Student: The target is a flagellar biosynthesis/type III secretory pathway chaperone from Methylococcaceae.

Target sequence: MIEKTFPLIEKQILSVLPLVESLYRQLNQEAENLKQTPQAELIGFIASNKNQLVEQMERVNRQLGELLALEKLPHNREGMSLCLQRAEAAGFSTSEATRSWAQVVRLSADCKALNERNGACIDLLSRHAKRSLQIIKGKPQIGNTYGPDGIAKADYLGRPLISV

Starting minibinder: MSKKLIIKLIITQFIIFIILYFFFGPDEGKEEYIKRYKEFYKKRIKNTLPEDLQKEALEIIDKI

This is the structural model for those sequences.
């Protein structure tokens, strides 16, 4: 089974790496635009690009899940690790697939962190716009605009919001 | 920034977190991860979007 399955799994790993690299670049471009002067048209274009990349990644993810299921392996990092071990034990050279998958894992973690940071920036900008409108209308409502937390000292030190 | 753009950005951010589960592989299980991020994004929608937009965005999140 592994003799037919591993070549297809390797193909999928090699195909998803450039998708994750592209997503990383899109997230970085978004971060730079948010840091300077946010441009709605550019941010929207980047969002469309990210959606297209996610759609392609979903197709690869579905194929990987099907291939792992043929090997009776779970569709997760453990299942992939065991798959690569089986392929190596069967005599395949797995070095390229293993290296590429490690890059996918690292870049995906980096994408997650950027997505959290960019989300926090957009959330902050959206709250600022809402608060300014309320003040102009003469209805400052503590709690509606600022939320229940008030102001955290971490924000005062210029640190980004961490939990998103 | 348009109302449609804000919804697009929020939904795009959410689906990115969901797809990254399969490649990043956190220690928590899939259902727990999806539930946690879904709850976070629903809270974010309620805190940042005008009421007339919240229904549309929440419906989209619930379908994912």
């Amino acid at each position: 089974m592994i003799e037919k399955t591993f070549p297809l799994i390797e193909k999928q790993i090699l195909s998803v790496l450039p998708l994750v690299e592209s997503l990383y670049r899109q997230l970085n471009q978004e971060a730079e635009n948010l840091k300077q002067t946010p441009q709605a048209e550019l941010i929207g274009f980047i969002a469309s690009n990210k959606n297209q990349l996610v759609e392609q990644m979903e197709r690869v993810n579905r194929q990987l899940g099907e291939l792992l299921a043929l090997e009776k392996l779970p569709h997760n990092r453990e299942g992939m690790s065991l798959c690569l071990q089986r392929a190596e034990a069967a005599g395949f050279s797995t070095s390229e697939a293993t290296r590429s998958w490690a890059q996918v894992v690292r870049l995906s973690a980096d994408c997650k962190a950027l997505n959290e940071r960019n989300g926090a920036c957009i959330d902050l900008l959206s709250r600022h716009a809402k608060r300014s409108l309320q003040i102009i209308k003469g209805k400052p409502q503590i709690g509606n605009t600022y939320g229940p937390d008030g102001i955290a000292k971490a924000d005062y030190l210029g640190r980004p919001l961490i939990s998103v | 920034m348009s109302k449609k753009l804000i919804i697009k950005l929020i939904i795009t951010q959410f689906i990115i977190f969901i797809i990254l589960y399969f490649f990043f592989g956190p220690d928590e299980g899939k259902e727990e991860y999806i539930k946690r991020y879904k709850e976070f994004y629903k809270k974010r929608i309620k805190n940042t979007l005008p009421e007339d937009l919240q229904k549309e965005a929440l419906e989209i999140i619930d379908k994912i």

All structures and binding changes here are computed predictions, not laboratory measurements.

What is the expected outcome of I15K/F17L relative to the starting design?

Tutor: Likely improved. On the binder's first helix, K15 only grazes the target's V54, where isoleucine rested, and N51. L17 keeps phenylalanine's contacts with the target's K112 and E116 but leaves N115. These contacts don't explain the gain, but both swaps carry forward as the running best.

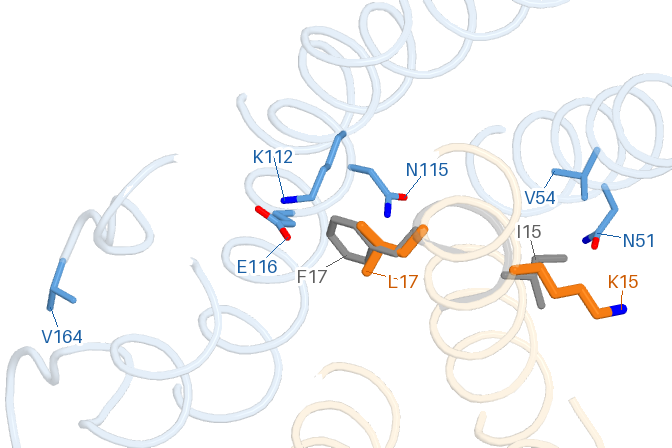
I15K/F17L near the target's N51, V54, K112 and E116, with old side chains gray, new ones orange and target residues blue. Dashes in these pictures mark polar contacts in a single prediction; the text goes by what most predictions agree on, which may be fewer bonds.

Student: Predict the consequence of I7M/K8Y/L9I/F24Y for target engagement.

Tutor: Probably stronger. Y8 trades lysine's hydrogen bonds to the target's G44 and S48 for one to N51, laying its ring along A47 and S48. I9 still meets the target's I43 and I122, while Y24 keeps S108, A109 and K112 but loses a backbone hydrogen bond to R77. M7 makes no lasting contact. The credit can't be divided, and all four join the running best.

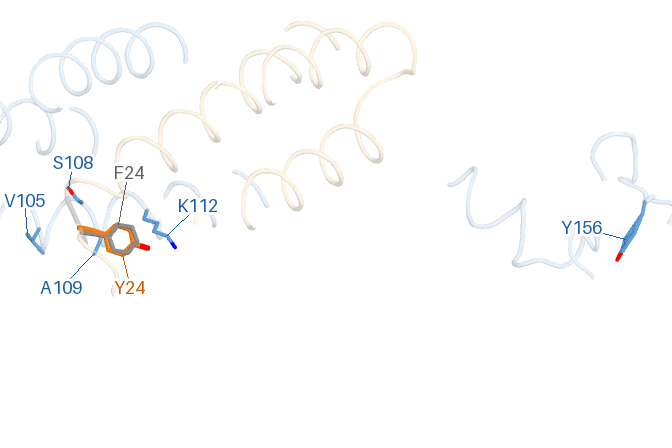
F24Y beside the target's S108, A109 and K112.

Student: Quick check on I9G/I19T/F23R/Y41S: gain, loss, or wash?

Tutor: A large predicted loss, and the binder shifts. G9 gives up the target's I43 and I122. T19 hydrogen-bonds to the target's E58 but leaves V54, and S41 loses a faint contact. R23 abandons the target's hydrophobic pocket of V16, M57, W101 and V104, plausibly because a charge suits it poorly.

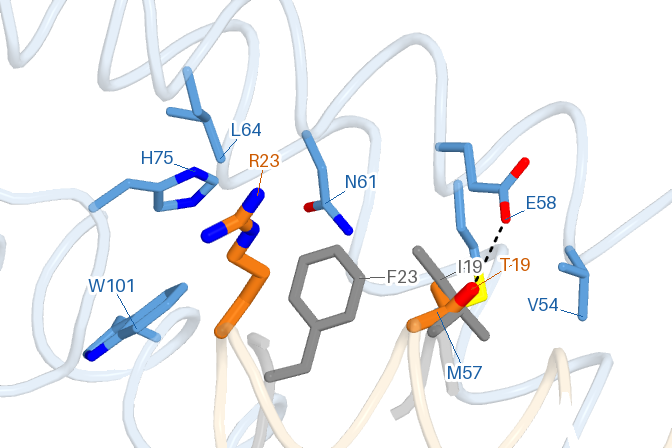
F23R and I19T near the target's M57, E58, N61 and W101.

Student: Your verdict on L5A/I16T/L17N/L49G: tighter, looser, or the same?

Tutor: Looser, by prediction. A5 no longer reaches the target's A40, and G49 loses a fleeting touch on K130. N17 hydrogen-bonds to the target's E116 but leaves K112. T16 still meets the target's L23 with a smaller, more polar side chain. Reduced hydrophobic contact may be the shared cost.

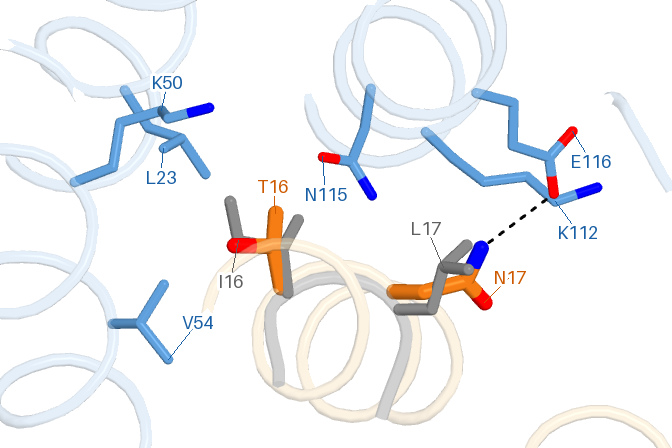
I16T and L17N near the target's L23, N115 and E116.

Student: Pick the word for I9F/Y33M: stronger or weaker?

Tutor: Weaker is the prediction. F9 leaves the target's I43 for E30, N118 and G119, keeping I122. On the second helix, M33 exchanges the target's K112 for I162, and the binder's Y37 loses its hydrogen bond to K112. Either swap could be responsible.

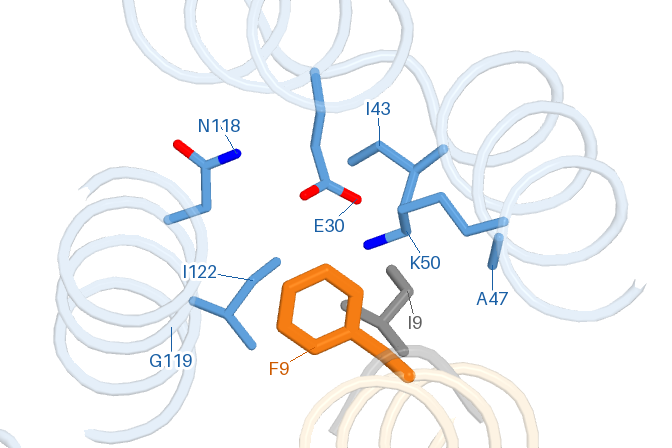
I9F among the target's E30, I43, N118 and I122.

Student: Does I9W/R44N favour binding or disfavour it?

Tutor: It is predicted to disfavour it. Like phenylalanine, W9 leaves the target's I43, though it hydrogen-bonds to E30. N44 loses arginine's salt bridge to the target's D123 and hydrogen bond to the G119 backbone. The recurrence hints that rings fit position 9 poorly, although neither comes alone.

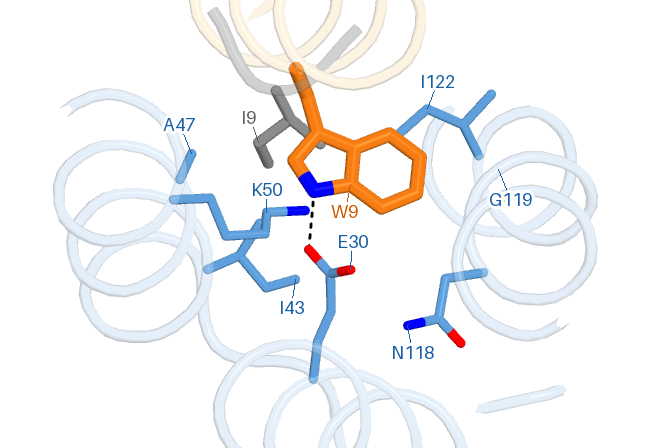
I9W among the target's E30, I43, N118 and I122.

Student: How should F22W/N47W compare with the running best?

Tutor: Likely comparable. W22 meets the target's N61 and H75 just as phenylalanine does. W47, on the second helix, finds the target's R127 and I142, but the added surface brings no evident benefit, so the running best stands.

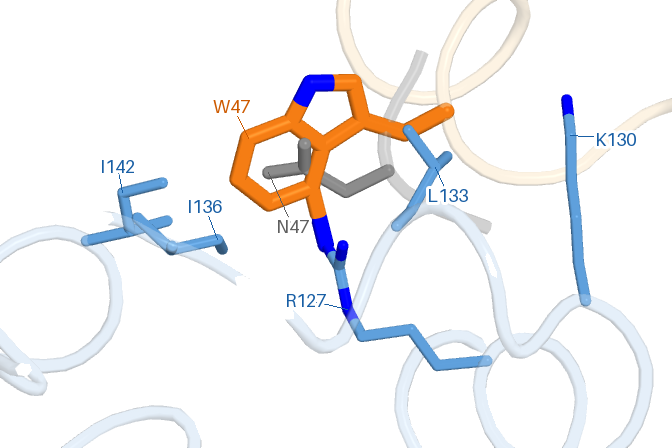
N47W near the target's R127 and I142.

Student: What would I16K/N47H do to engagement?

Tutor: Probably weaken it. K16 gains a salt bridge to the target's E30 and a hydrogen bond to Q26, but the binder's Y8 loses its hold on A47, S48 and N51. H47 merely brushes the target's R127. With the threonine result, this suggests that position 16, beside the target's L23, prefers a hydrophobic side chain.

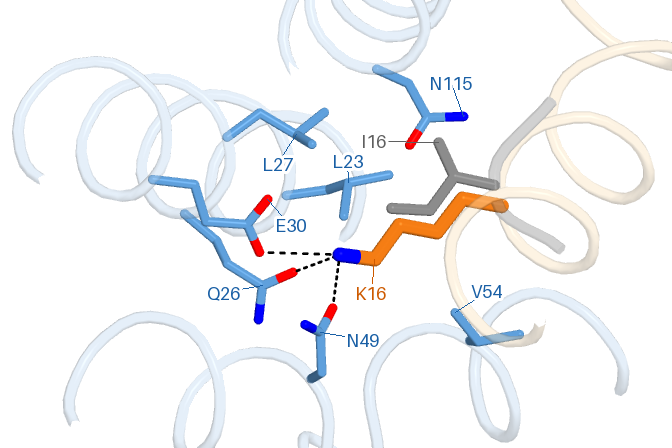
I16K near the target's L23, Q26 and E30.

Student: Gain, loss, or wash for Y8F/Y33T?

Tutor: A predicted wash. F8 cannot hydrogen-bond to the target's N51, yet its ring still covers A47, S48 and N51. T33 lets go of the target's K112. Neither tyrosine appears essential.

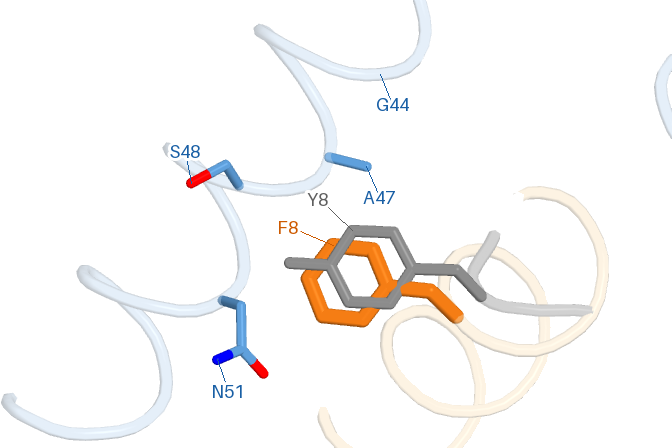
Y8F beside the target's A47, S48 and N51.

Student: Tighter, looser, or the same with I9K/T12I/Q13T/N47I?

Tutor: Looser, as modelled. K9 forms a salt bridge with the target's E30 but sits near the like-charged K50. I12 loses threonine's hydrogen bond to the target's N51, as does the binder's Y8. T13 keeps the backbone hydrogen bond to the target's N115, and I47 touches R127. Repulsion and lost hydrogen bonds may both contribute.

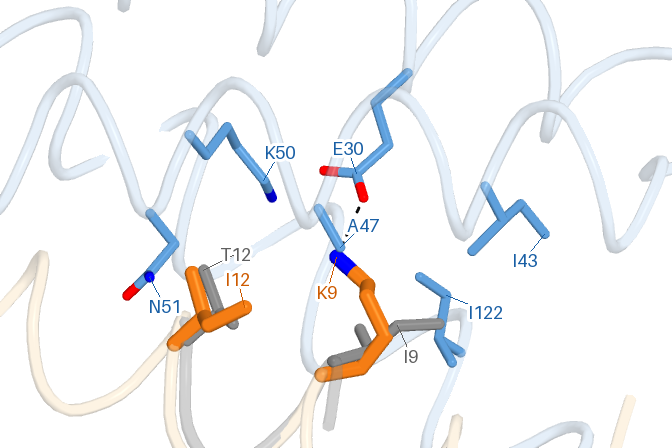
I9K and T12I near the target's E30, K50 and N51.

Student: Is Y8F/F22W stronger or weaker?

Tutor: Neither; the prediction is about equal. F8 again keeps the ring contacts without the hydrogen bond to the target's N51, and W22 retains N61 and H75. The hydroxyl at position 8 seems dispensable.

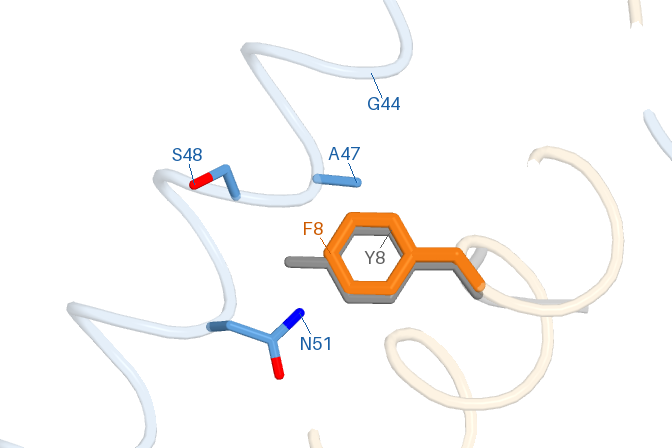
Y8F next to the target's G44, A47, S48 and N51.

Student: Would Q13G/L17M favour binding?

Tutor: It seems to make no predicted difference. Position 13 hydrogen-bonds to the target's N115 through its backbone, which glycine can still do. M17 keeps the target's K112 and E116 and adds N115, perhaps replacing the contact that glutamine's side chain supplied.

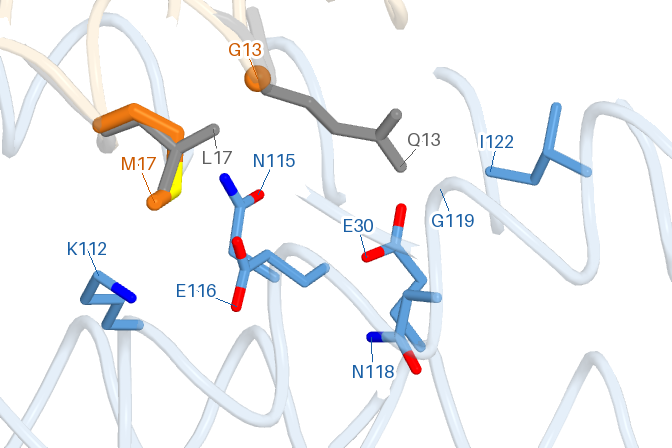
L17M and Q13G near the target's K112, N115 and E116.

Student: What is the expected outcome of K15Q/F22N?

Tutor: Likely comparable to the running best. Q15 hydrogen-bonds to the target's N51, as K15 does in that design. N22 keeps the target's N61 but loses H75, so position 22 apparently needs no ring.

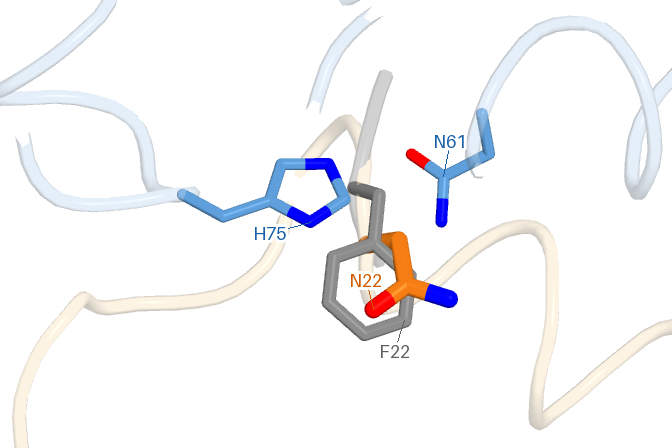
F22N beside the target's N61 and H75.

Student: Predict engagement for L17D/Y37M.

Tutor: Probably no change. D17 forms a salt bridge with the target's K112 and a hydrogen bond to N115, though it lies near the negative E116. M37 loses tyrosine's hydrogen bonds to the target's K112 and E116, while the binder's Y33 gains one to K112. These changes may offset each other.

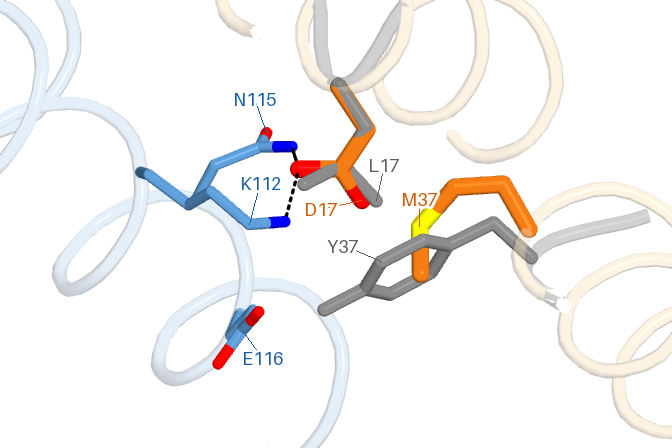
L17D and Y37M near the target's K112, N115 and E116.

Student: And I9V/I19K/R44I/Q54A: gain, loss, or wash?

Tutor: A wash, as computed. V9 only skims the target's I43 and I122, and K19 keeps V54 and E58 but leaves M57 and N61. I44 loses the salt bridge to the target's D123, and A54 a faint touch on K130. The binder's L20 picks up the target's V54 and M57, which may compensate, but the contacts don't fully explain such tolerance.

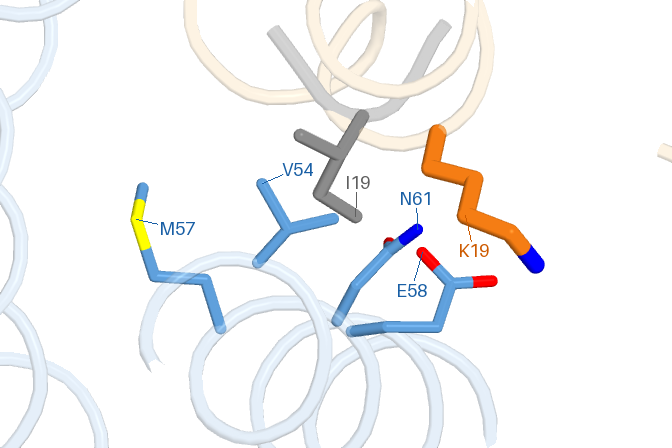
I19K near the target's V54, M57, E58 and N61.

Student: Your verdict on L5E/I6V/F22A/R44W?

Tutor: Predicted to be looser, with the binder repositioned. E5 loses the target's A40, V6 loses light contact with I122 and S126, and A22 scarcely reaches H75. W44 hydrogen-bonds to the target's D123 in place of the salt bridge. The binder's F23 also slips from the target's V16 and M57, a possible source of the loss.

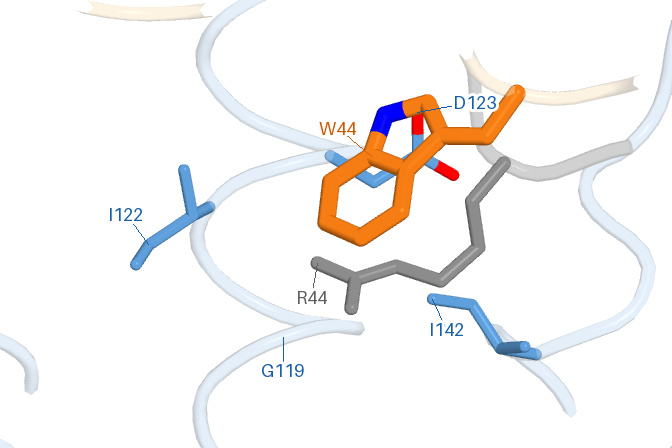
R44W near the target's G119, I122 and D123.

Student: Stronger or weaker with L20F/Y24F?

Tutor: Weaker, the prediction says. F20 reaches the target's L23 and M57 but leaves K112, and the binder's I19 loses V54. F24 regains the backbone hydrogen bond to the target's R77 but drops A109. The ring at 20 may be too bulky, or the hydroxyl at 24 may matter; the pair can't distinguish these.

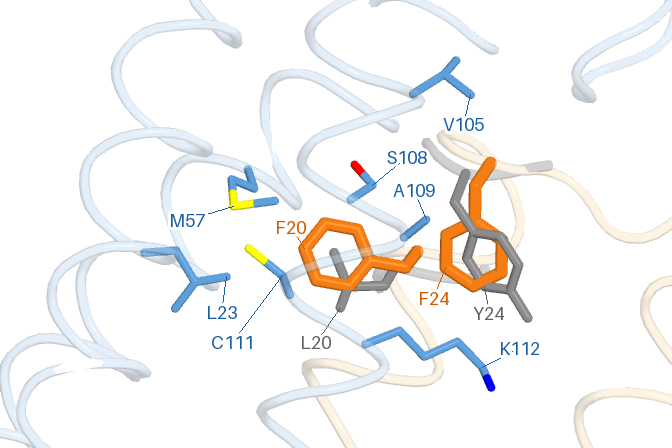
L20F and Y24F near the target's L23, M57, S108 and K112.

Student: Which design is best overall?

Tutor: The one carrying I7M/K8Y/L9I/I15K/F17L/F24Y, predicted to bind far better than the start, with a confidently modelled interface.

Final sequence: MSKKLIMYIIITQFKILIILYFFYGPDEGKEEYIKRYKEFYKKRIKNTLPEDLQKEALEIIDKI

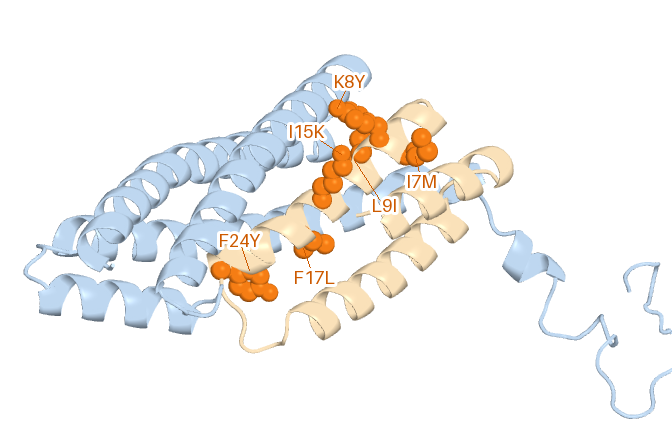
The final complex, with the target pale blue, the binder pale orange and the changed side chains as orange spheres.

Student: What does this target want from a binder?

Tutor: The predictions favour a long helix with a mostly hydrophobic face, though combined swaps make each preference an inference. Keep F23 in the target's pocket of V16, M57, W101 and V104. Use medium aliphatic side chains at 9, against the target's I43 and I122, at 16, against L23, and at 20, against S108 and C111. Keep L5 by the target's A40, a ring at 8 over A47 and S48, T12 near N51, and Y24 by A109.

Binder positions 13, 15, 17, 19, 22, 33, 37, 44 and 47 each tolerate some change. Avoid glycine, rings or lysine at 9, polar side chains at 16, arginine at 23, and L20F together with Y24F. A new salt bridge alone is no reason to expect tighter binding.